# A minibinder against a PemK/MazF family toxin

The binder covers a surface of strands and adjoining loops on a type II toxin-antitoxin system PemK/MazF family toxin from Euzebyales. Tryptophan, proline and leucine side chains offer nonpolar contact there, among threonines, arginines and glutamates.

Target sequence, possibly one domain of the protein: MVSRGEIHWHEVEEAGRRPVLVLTADALAPVLRRVLVAGLTTTVRGVDTEVAVGSDDGLPRDGAVNLLDVRGVPAALLVERLAVLRPDRMRAVWTRWRSPPDADR

Starting minibinder, 94 residues: DFLEKMKNFYDDIKETKEKIKKLLKKKPFTKKDKKEARLAYIWLIWLYSDAYDELKDYIKNNDDDDIEEFKKELKKLKKDMKKLAKEYDELEKR

Co-folded model of the target and the binder:
């Protein structure tokens, strides 16, 4: 069972495992359940589509959630919870994801 | 810019591997050492995943005389990442 705000190992067949943040979960049967995730990055650019993460969230180093890297993945490929994002940072993720910087273009 | 990014990834990877090696040599190997080693492995795997993605994107989007060498490097990164995942999982059993 995965929950919004959790950071998990995501198993990718051709590219190994990487950390992702759970954004939302689809209300489907457990075996067909897909969840929206955002990738994490070690290369922080300091742009509005990033939200800082780090040791205060339980991660080993500072990085960022990359809100330009959002995709749906099968819940079964989220194999281990690594951390839980601080509530204030998760609120920032939710706010920035719903209101992208280029929204009024 | 690409070559600098890859150099930074490999420098950080080397540093993190050295930290893990020192932690795994400690006697006694305490619960605190195991927790610290696990965090170092998480960082190492995260670095590898970003390096893999950067190299993969470069190969996809560029026409470089060295493209075949970069493809070989990508395969090596993938092989190393599978090895690291096994090491991480085995750490949990210690």
């Amino acid at each position: 069972m995965v929950s919004r705000g959790e950071i998990h190992w995501h198993e990718v067949e051709e590219a190994g495992r990487r950390p992702v943040l759970v954004l939302t979960a689809d209300a489907l049967a457990p075996v067909l359940r897909r969840v929206l995730v955002a990738g994490l990055t070690t290369t922080v650019r300091g742009v509005d589509t990033e939200v800082a993460v780090g040791s205060d969230d339980g991660l080993p180093r500072d990085g960022a959630v990359n809100l330009l890297d959002v995709r749906g993945v099968p819940a079964a490929l989220l194999v281990e919870r690594l951390a839980v994002l601080r509530p204030d940072r998760m609120r920032a993720v939710w706010t920035r994801w719903r209101s992208p910087p280029d929204a009024d273009r | 810019d690409f070559l600098e990014k890859m150099k930074n990834f490999y420098d950080d990877i080397k540093e993190t591997k050295e930290k893990i090696k020192k932690l795994l040599k400690k006697k006694p190997f305490t619960k605190k050492d195991k927790k610290e080693a696990r965090l170092a492995y998480i960082w190492l795997i995260w670095l590898y995943s970003d390096a893999y993605d950067e190299l993969k994107d470069y190969i996809k989007n560029n026409d470089d005389d060295d493209i075949e060498e970069f493809k070989k490097e990508l395969k090596k990164l993938k092989k190393d990442m599978k090895k690291l995942a096994k090491e991480y999982d085995e750490l949990e059993k210690r």

Binder helix 2 lies across target Trp9, Pro19, Thr42 and Pro60, while helix 3 meets target Glu14, Arg17 and Glu80. Every structure and effect on binding described here comes from computation rather than experiment. Each variant mutates the incumbent, the best binder so far, and is compared with it.

## 1. p.Phe9Ser/p.Asp50Pro

The p.Phe9Ser/p.Asp50Pro variant is a far poorer predicted binder. Binder Phe9, in helix 1, only grazes the target, whereas Asp50, in helix 2, hydrogen-bonds to the backbone and side chain of target Thr42. The variant has no reliable placement. Proline cannot make those bonds and may distort the helix, although its effect is not isolated.

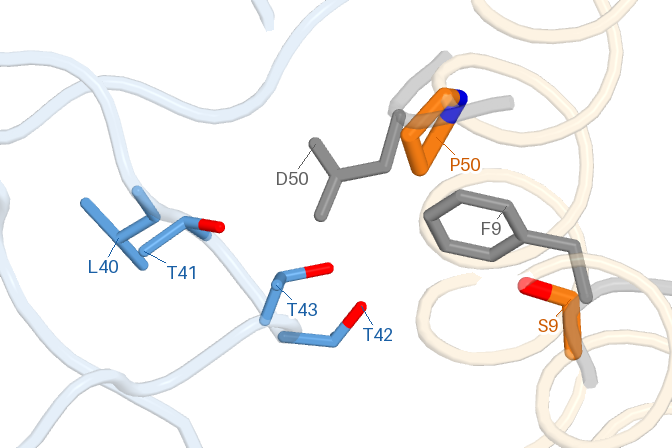
The p.Phe9Ser/p.Asp50Pro sites near target Thr42 and Thr43, with old side chains gray, new ones orange and target residues blue. In every panel, a dashed line is a polar contact in that particular model; only those that persist from model to model count as bonds in the text.

## 2. p.Leu47Glu

On its own, p.Leu47Glu is predicted to impair binding severely. Binder Leu47, in helix 2, has no consistent target contact, so lost contacts do not explain why the complex becomes uncertain. A charge here may disturb the binder's own packing.

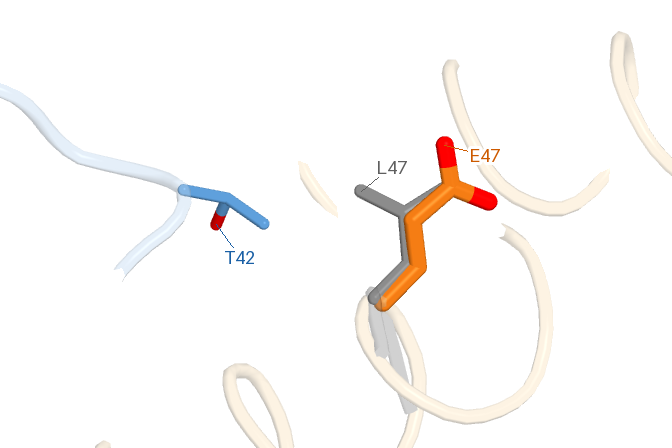
The p.Leu47Glu variant, overlaid on the incumbent's pose, near target Thr42.

## 3. p.Trp43Arg

With p.Trp43Arg, the design is a much poorer predicted binder. Binder Trp43 rests against target Thr42, Pro60 and Arg61, and no dependable arrangement emerges after its replacement. Losing a broad ring and placing a positive charge near target Arg61 may both contribute.

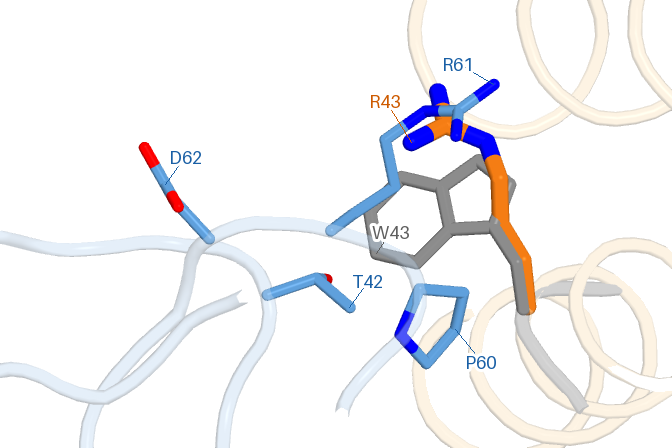
The p.Trp43Arg variant, overlaid on the incumbent's pose, beside target Thr42, Pro60 and Arg61.

## 4. p.Ile42Tyr

The mutation p.Ile42Tyr is predicted to impair binding greatly. Binder Ile42, in helix 2, nestles against a nonpolar patch of target Trp9, Pro60 and Leu82. The variant cannot be positioned with confidence, perhaps because the long, rigid phenol fits this patch badly.

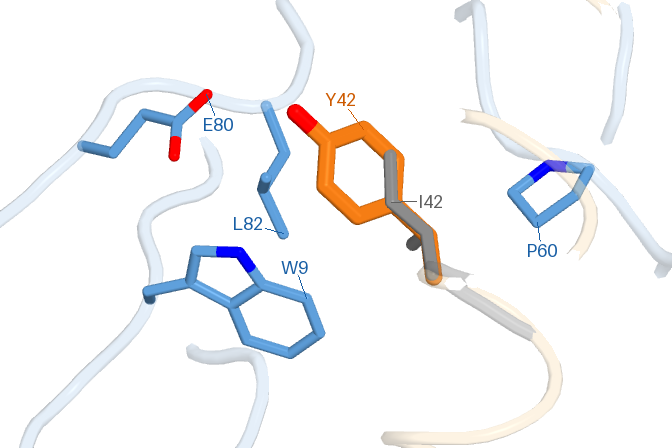
The p.Ile42Tyr variant, superposed on the incumbent's pose, among target Trp9, Pro60 and Leu82.

## 5. p.Lys19Gly/p.Leu39Val

The pair p.Lys19Gly/p.Leu39Val yields a far poorer predicted binder. Binder Lys19 sits near the like-charged target Arg61, and binder Leu39 leans on target Pro60; the variant's contacts are uncertain. Any relief of repulsion may be outweighed by glycine loosening helix 1 or by valine's shorter reach.

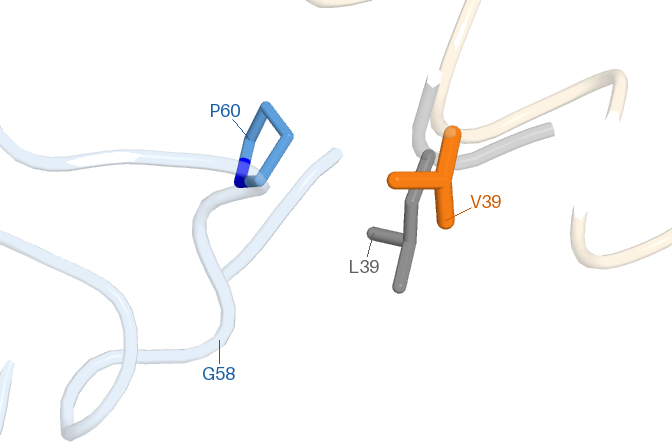
The p.Leu39Val site beside target Gly58 and Pro60.

## 6. p.Leu39Gln/p.Ser49Gly

Together, p.Leu39Gln/p.Ser49Gly are predicted to improve binding. In binder helix 2, Gln39 keeps the contact with target Pro60 and adds a hydrogen bond to the backbone of target Gly58. Binder Gly49 hydrogen-bonds through its backbone to target Arg18, against which serine had packed. Either gain may offset the loss of links from binder Tyr52 and Lys78 to target Glu14, a hydrogen bond and a salt bridge respectively. This variant becomes the incumbent.

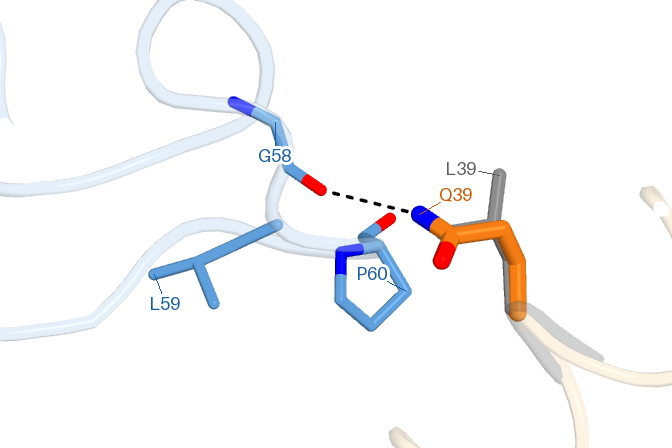
The p.Leu39Gln site beside target Gly58, Leu59 and Pro60.

## 7. p.Ile42Gln/p.Leu47Ile

The p.Ile42Gln/p.Leu47Ile variant is a much poorer predicted binder. Binder Gln42 still meets target Trp9, Pro60 and Leu82, but a polar amide probably suits them less well. Binder Ile47 loses leucine's faint contact with target Thr42, and binder Gln39 disengages from target Gly58 and Pro60. Neither mutation can be blamed alone.

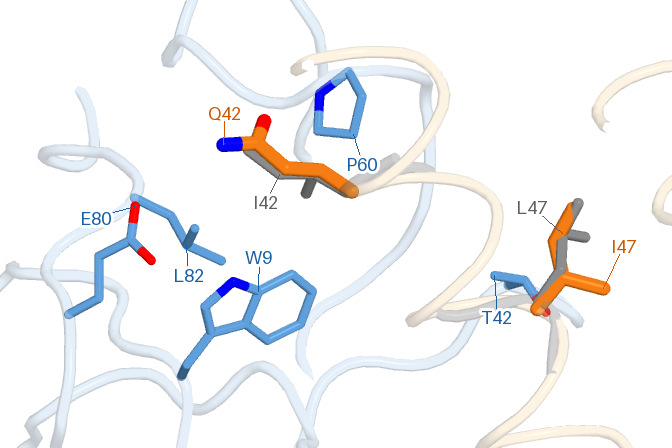
The p.Ile42Gln/p.Leu47Ile sites with target Trp9, Thr42, Pro60 and Leu82.

## 8. p.Ile42Arg/p.Gly49Asp

Introducing p.Ile42Arg/p.Gly49Asp is predicted to impair binding sharply. Arginine brings charge to the nonpolar patch that binder Ile42 covers, while aspartate may crowd the approach of binder position 49 to target Arg18. With no trustworthy model of the complex, both explanations remain tentative.

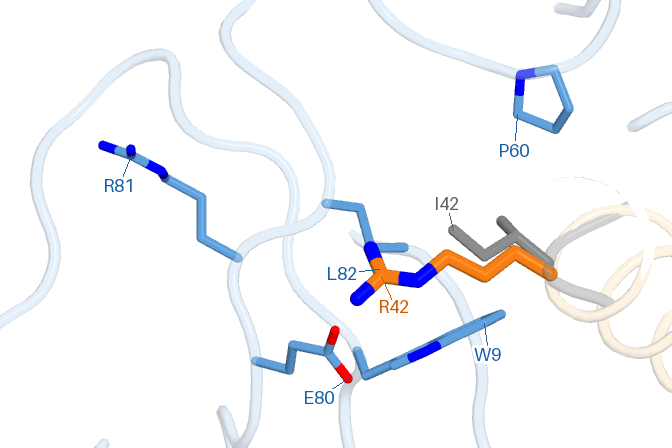
The p.Ile42Arg mutation, overlaid on the incumbent's pose, near target Trp9, Pro60 and Leu82.

## 9. p.Ile42Trp/p.Tyr88Leu

With p.Ile42Trp/p.Tyr88Leu, the design is a far poorer predicted binder, and its position on the target is unresolved. Tryptophan may be too bulky to replace binder Ile42. In helix 3, leucine cannot reproduce the hydrogen bonds from binder Tyr88 to target Trp9 and Glu80, so either change could be responsible.

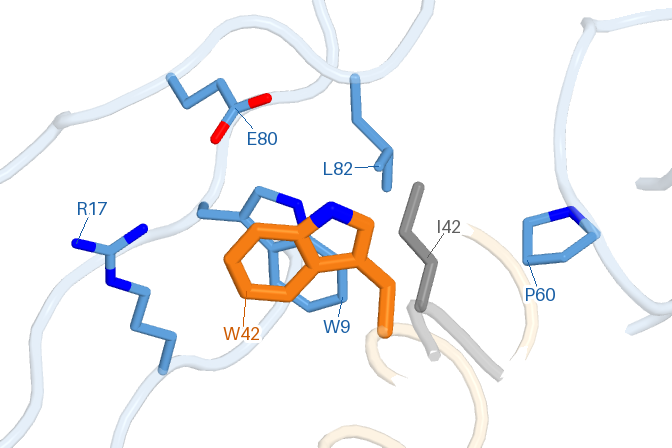
The p.Ile42Trp site among target Trp9, Pro60 and Leu82.

## 10. p.Trp43Tyr/p.Leu47Asn

The combination p.Trp43Tyr/p.Leu47Asn is predicted to impair binding heavily. Binder Tyr43 retains contact with target Pro60 and Arg61, and binder Asn47 gains a hydrogen bond to that arginine. Both positions lose touch with target Thr42, suggesting that the new bond does not repay the lost nonpolar cover.

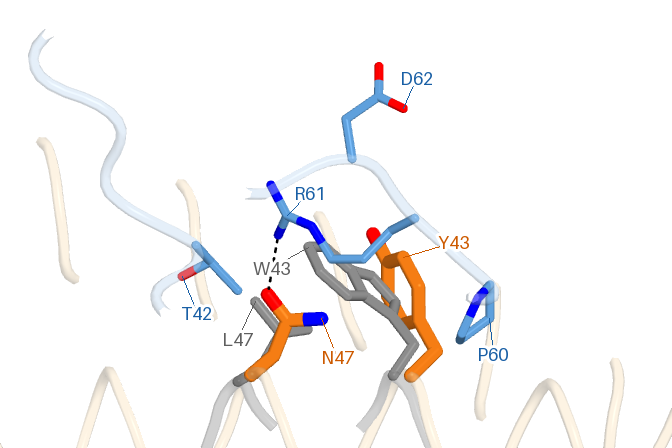
The p.Trp43Tyr/p.Leu47Asn sites with target Thr42, Pro60 and Arg61.

## 11. p.Trp43Arg

Made in the present incumbent, p.Trp43Arg gives a poorer predicted binder. Binder Arg43 hydrogen-bonds to the backbone of target Pro60, but gives up target Thr42 and lies against the like-charged target Arg61. A new salt bridge from binder Asp12 to that target arginine may help explain why the penalty is milder than in variant 3.

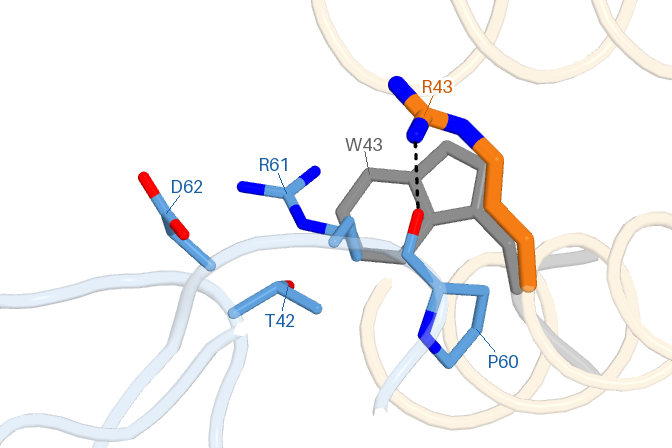
The p.Trp43Arg site beside target Thr42, Pro60 and Arg61.

## 12. p.Arg38Ile/p.Asp89Thr

The mutations p.Arg38Ile/p.Asp89Thr are predicted to impair binding greatly. Salt bridges from binder Arg38 to target Glu80 and from binder Asp89 to target Arg17 disappear, and the replacements make little or no contact. Binder Gln39 also loses its bond to target Gly58. The charge pairs probably matter, though their separate contributions are unknown.

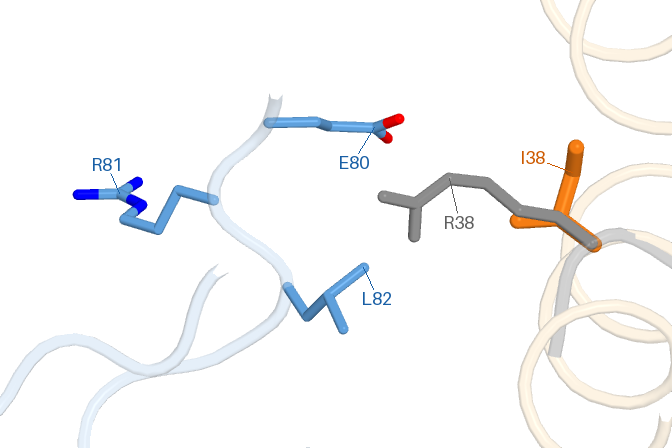
The p.Arg38Ile site near target Glu80, Arg81 and Leu82.

## 13. p.Asp53Asn/p.Met81Ile

The p.Asp53Asn/p.Met81Ile variant is a poorer predicted binder. Neutralizing binder Asp53 removes its salt bridge with target Arg18, which pairs with binder Asp50 instead. In helix 3, Ile81 settles against target Ala15, which methionine only brushes. The gains apparently fall short of the loss, but neither mutation is tested alone.

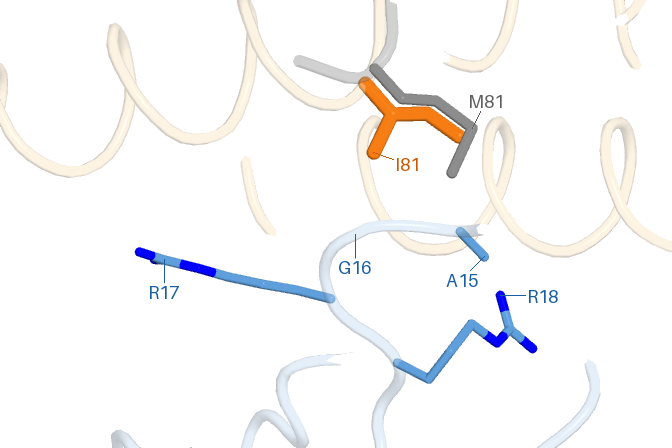
The p.Met81Ile site beside target Ala15, Gly16 and Arg18.

## 14. p.Met81His

By itself, p.Met81His is predicted to improve binding. Where methionine skims the surface, binder His81 packs against target Gly16 and Arg17 and hydrogen-bonds to the latter's backbone. A flat, polar ring plausibly suits this exposed strand. Binder Ala85 also gains contact with target Arg17, while binder Tyr88 loses its bond to target Trp9. The mutation is carried forward.

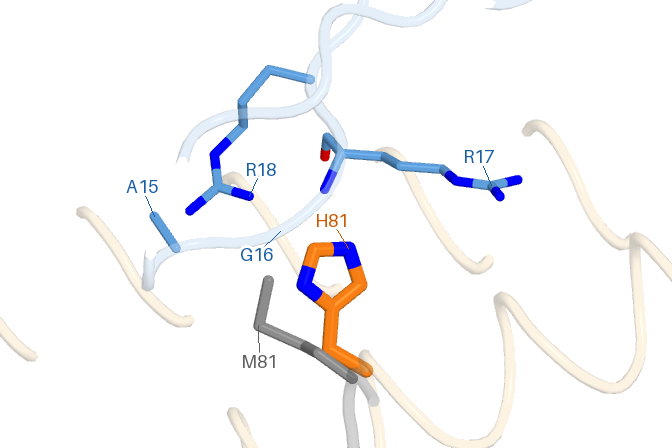
The p.Met81His site beside target Gly16 and Arg17.

## 15. p.Lys78Arg/p.Ala85Glu

Adding p.Lys78Arg/p.Ala85Glu to helix 3 gives a better predicted binder. Binder Arg78 keeps lysine's hydrogen bond to the backbone of target Glu14 and adds packing there. Binder Glu85 preserves the contact with target Arg17 and hydrogen-bonds to its backbone, despite approaching the like-charged target Glu11. Either may account for the gain, and both enter the incumbent.

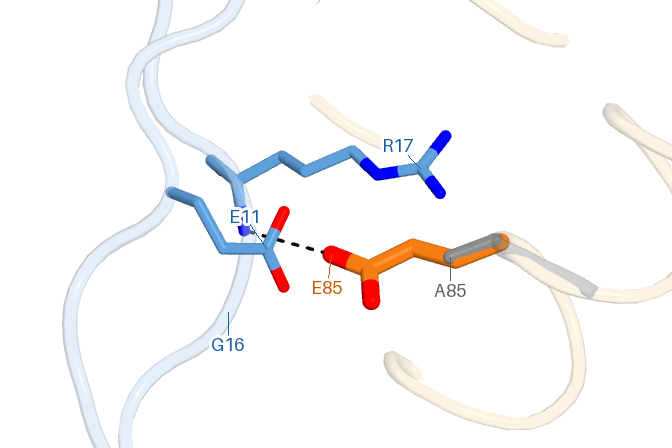
The p.Ala85Glu site near target Glu11, Gly16 and Arg17.

## 16. p.Ile45Val

The mutation p.Ile45Val is predicted to leave binding essentially unchanged. In binder helix 2, valine touches target Trp9 as isoleucine does, so the extra carbon seems dispensable. The incumbent keeps Ile45.

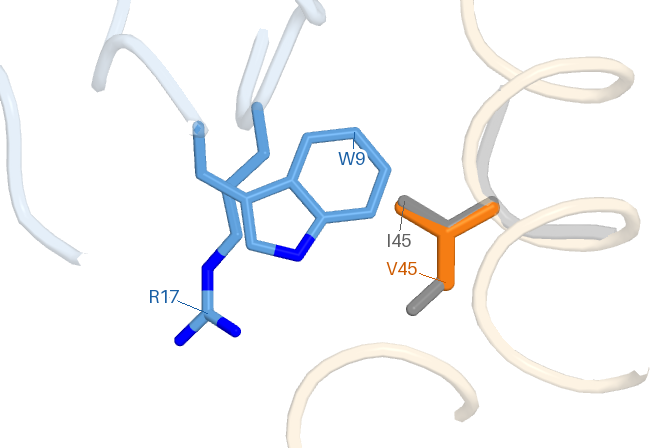
The p.Ile45Val site with target Trp9 and Arg17.

## 17. p.Ile42Met/p.Tyr52His

With p.Ile42Met/p.Tyr52His, the design is a poorer predicted binder. Binder Met42 retains isoleucine's partners, while binder His52 trades packing against target Ala15 for a hydrogen bond to target Arg18. The contacts offer no clear cause, although methionine's flexibility could carry a cost.

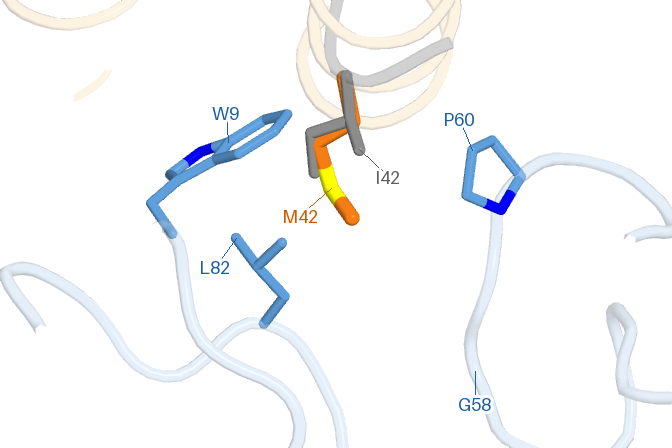
The p.Ile42Met site among target Trp9, Pro60 and Leu82.

## 18. p.Trp46Asn/p.His81Lys

The pair p.Trp46Asn/p.His81Lys is predicted to impair binding severely. Binder Trp46, in helix 2, spans target Pro19, Leu40, Thr41, Thr42, Leu59 and Gly63; asparagine packs against only Pro19 and Thr42. Binder Asn46 hydrogen-bonds to target Arg18 and Leu40, and binder Lys81 to the backbone of target Ala15 and Arg17. These bonds probably cannot replace the indole's broad packing, though lysine may share the blame.

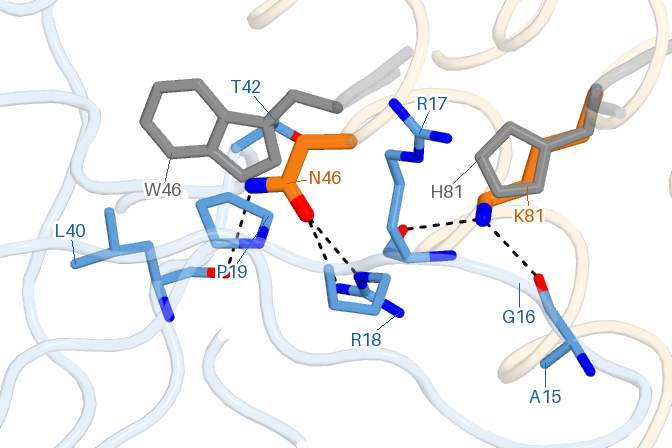
The p.Trp46Asn/p.His81Lys sites with target Ala15, Arg17, Arg18, Pro19, Leu40 and Thr42.

## What this target wants from a binder

The best design is variant 15, carrying p.Leu39Gln/p.Ser49Gly/p.Lys78Arg/p.Met81His/p.Ala85Glu. It is a far better predicted binder than the starting design, and its interface is modelled with confidence.

Final sequence: DFLEKMKNFYDDIKETKEKIKKLLKKKPFTKKDKKEARQAYIWLIWLYGDAYDELKDYIKNNDDDDIEEFKKELKKLRKDHKKLEKEYDELEKR

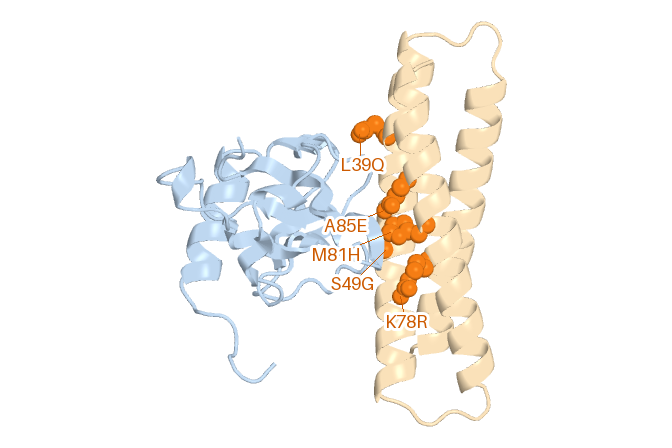
The final complex, with the target pale blue, the binder pale orange and side chains that differ from the start as orange spheres.

The predictions favor a nonpolar core on binder helix 2: isoleucine at 42 against target Trp9, Pro60 and Leu82, tryptophans at 43 and 46 around target Thr42, and leucine at 47. Position 45 accepts isoleucine or valine.

Around that core, they favor polar groups that reach the target's backbone: binder Gln39 to Gly58, Asp50 to Thr42, Arg78 to Glu14 and Glu85 to Arg17. Binder His81 is also favored, although in the final complex it retains only its packing against target Gly16. The preferred design has glycine at 49 and tyrosine at 88, and pairs binder Arg38, Asp53 and Asp89 with target Glu80, Arg18 and Arg17 respectively. Much of this evidence comes from paired mutations, so individual contributions remain uncertain.

The predictions disfavor bulky rings or polar groups at binder position 42, arginine at 43, glutamate at 47, proline at 50, and giving up salt bridges or broad tryptophan packing, even where new hydrogen bonds appear in exchange.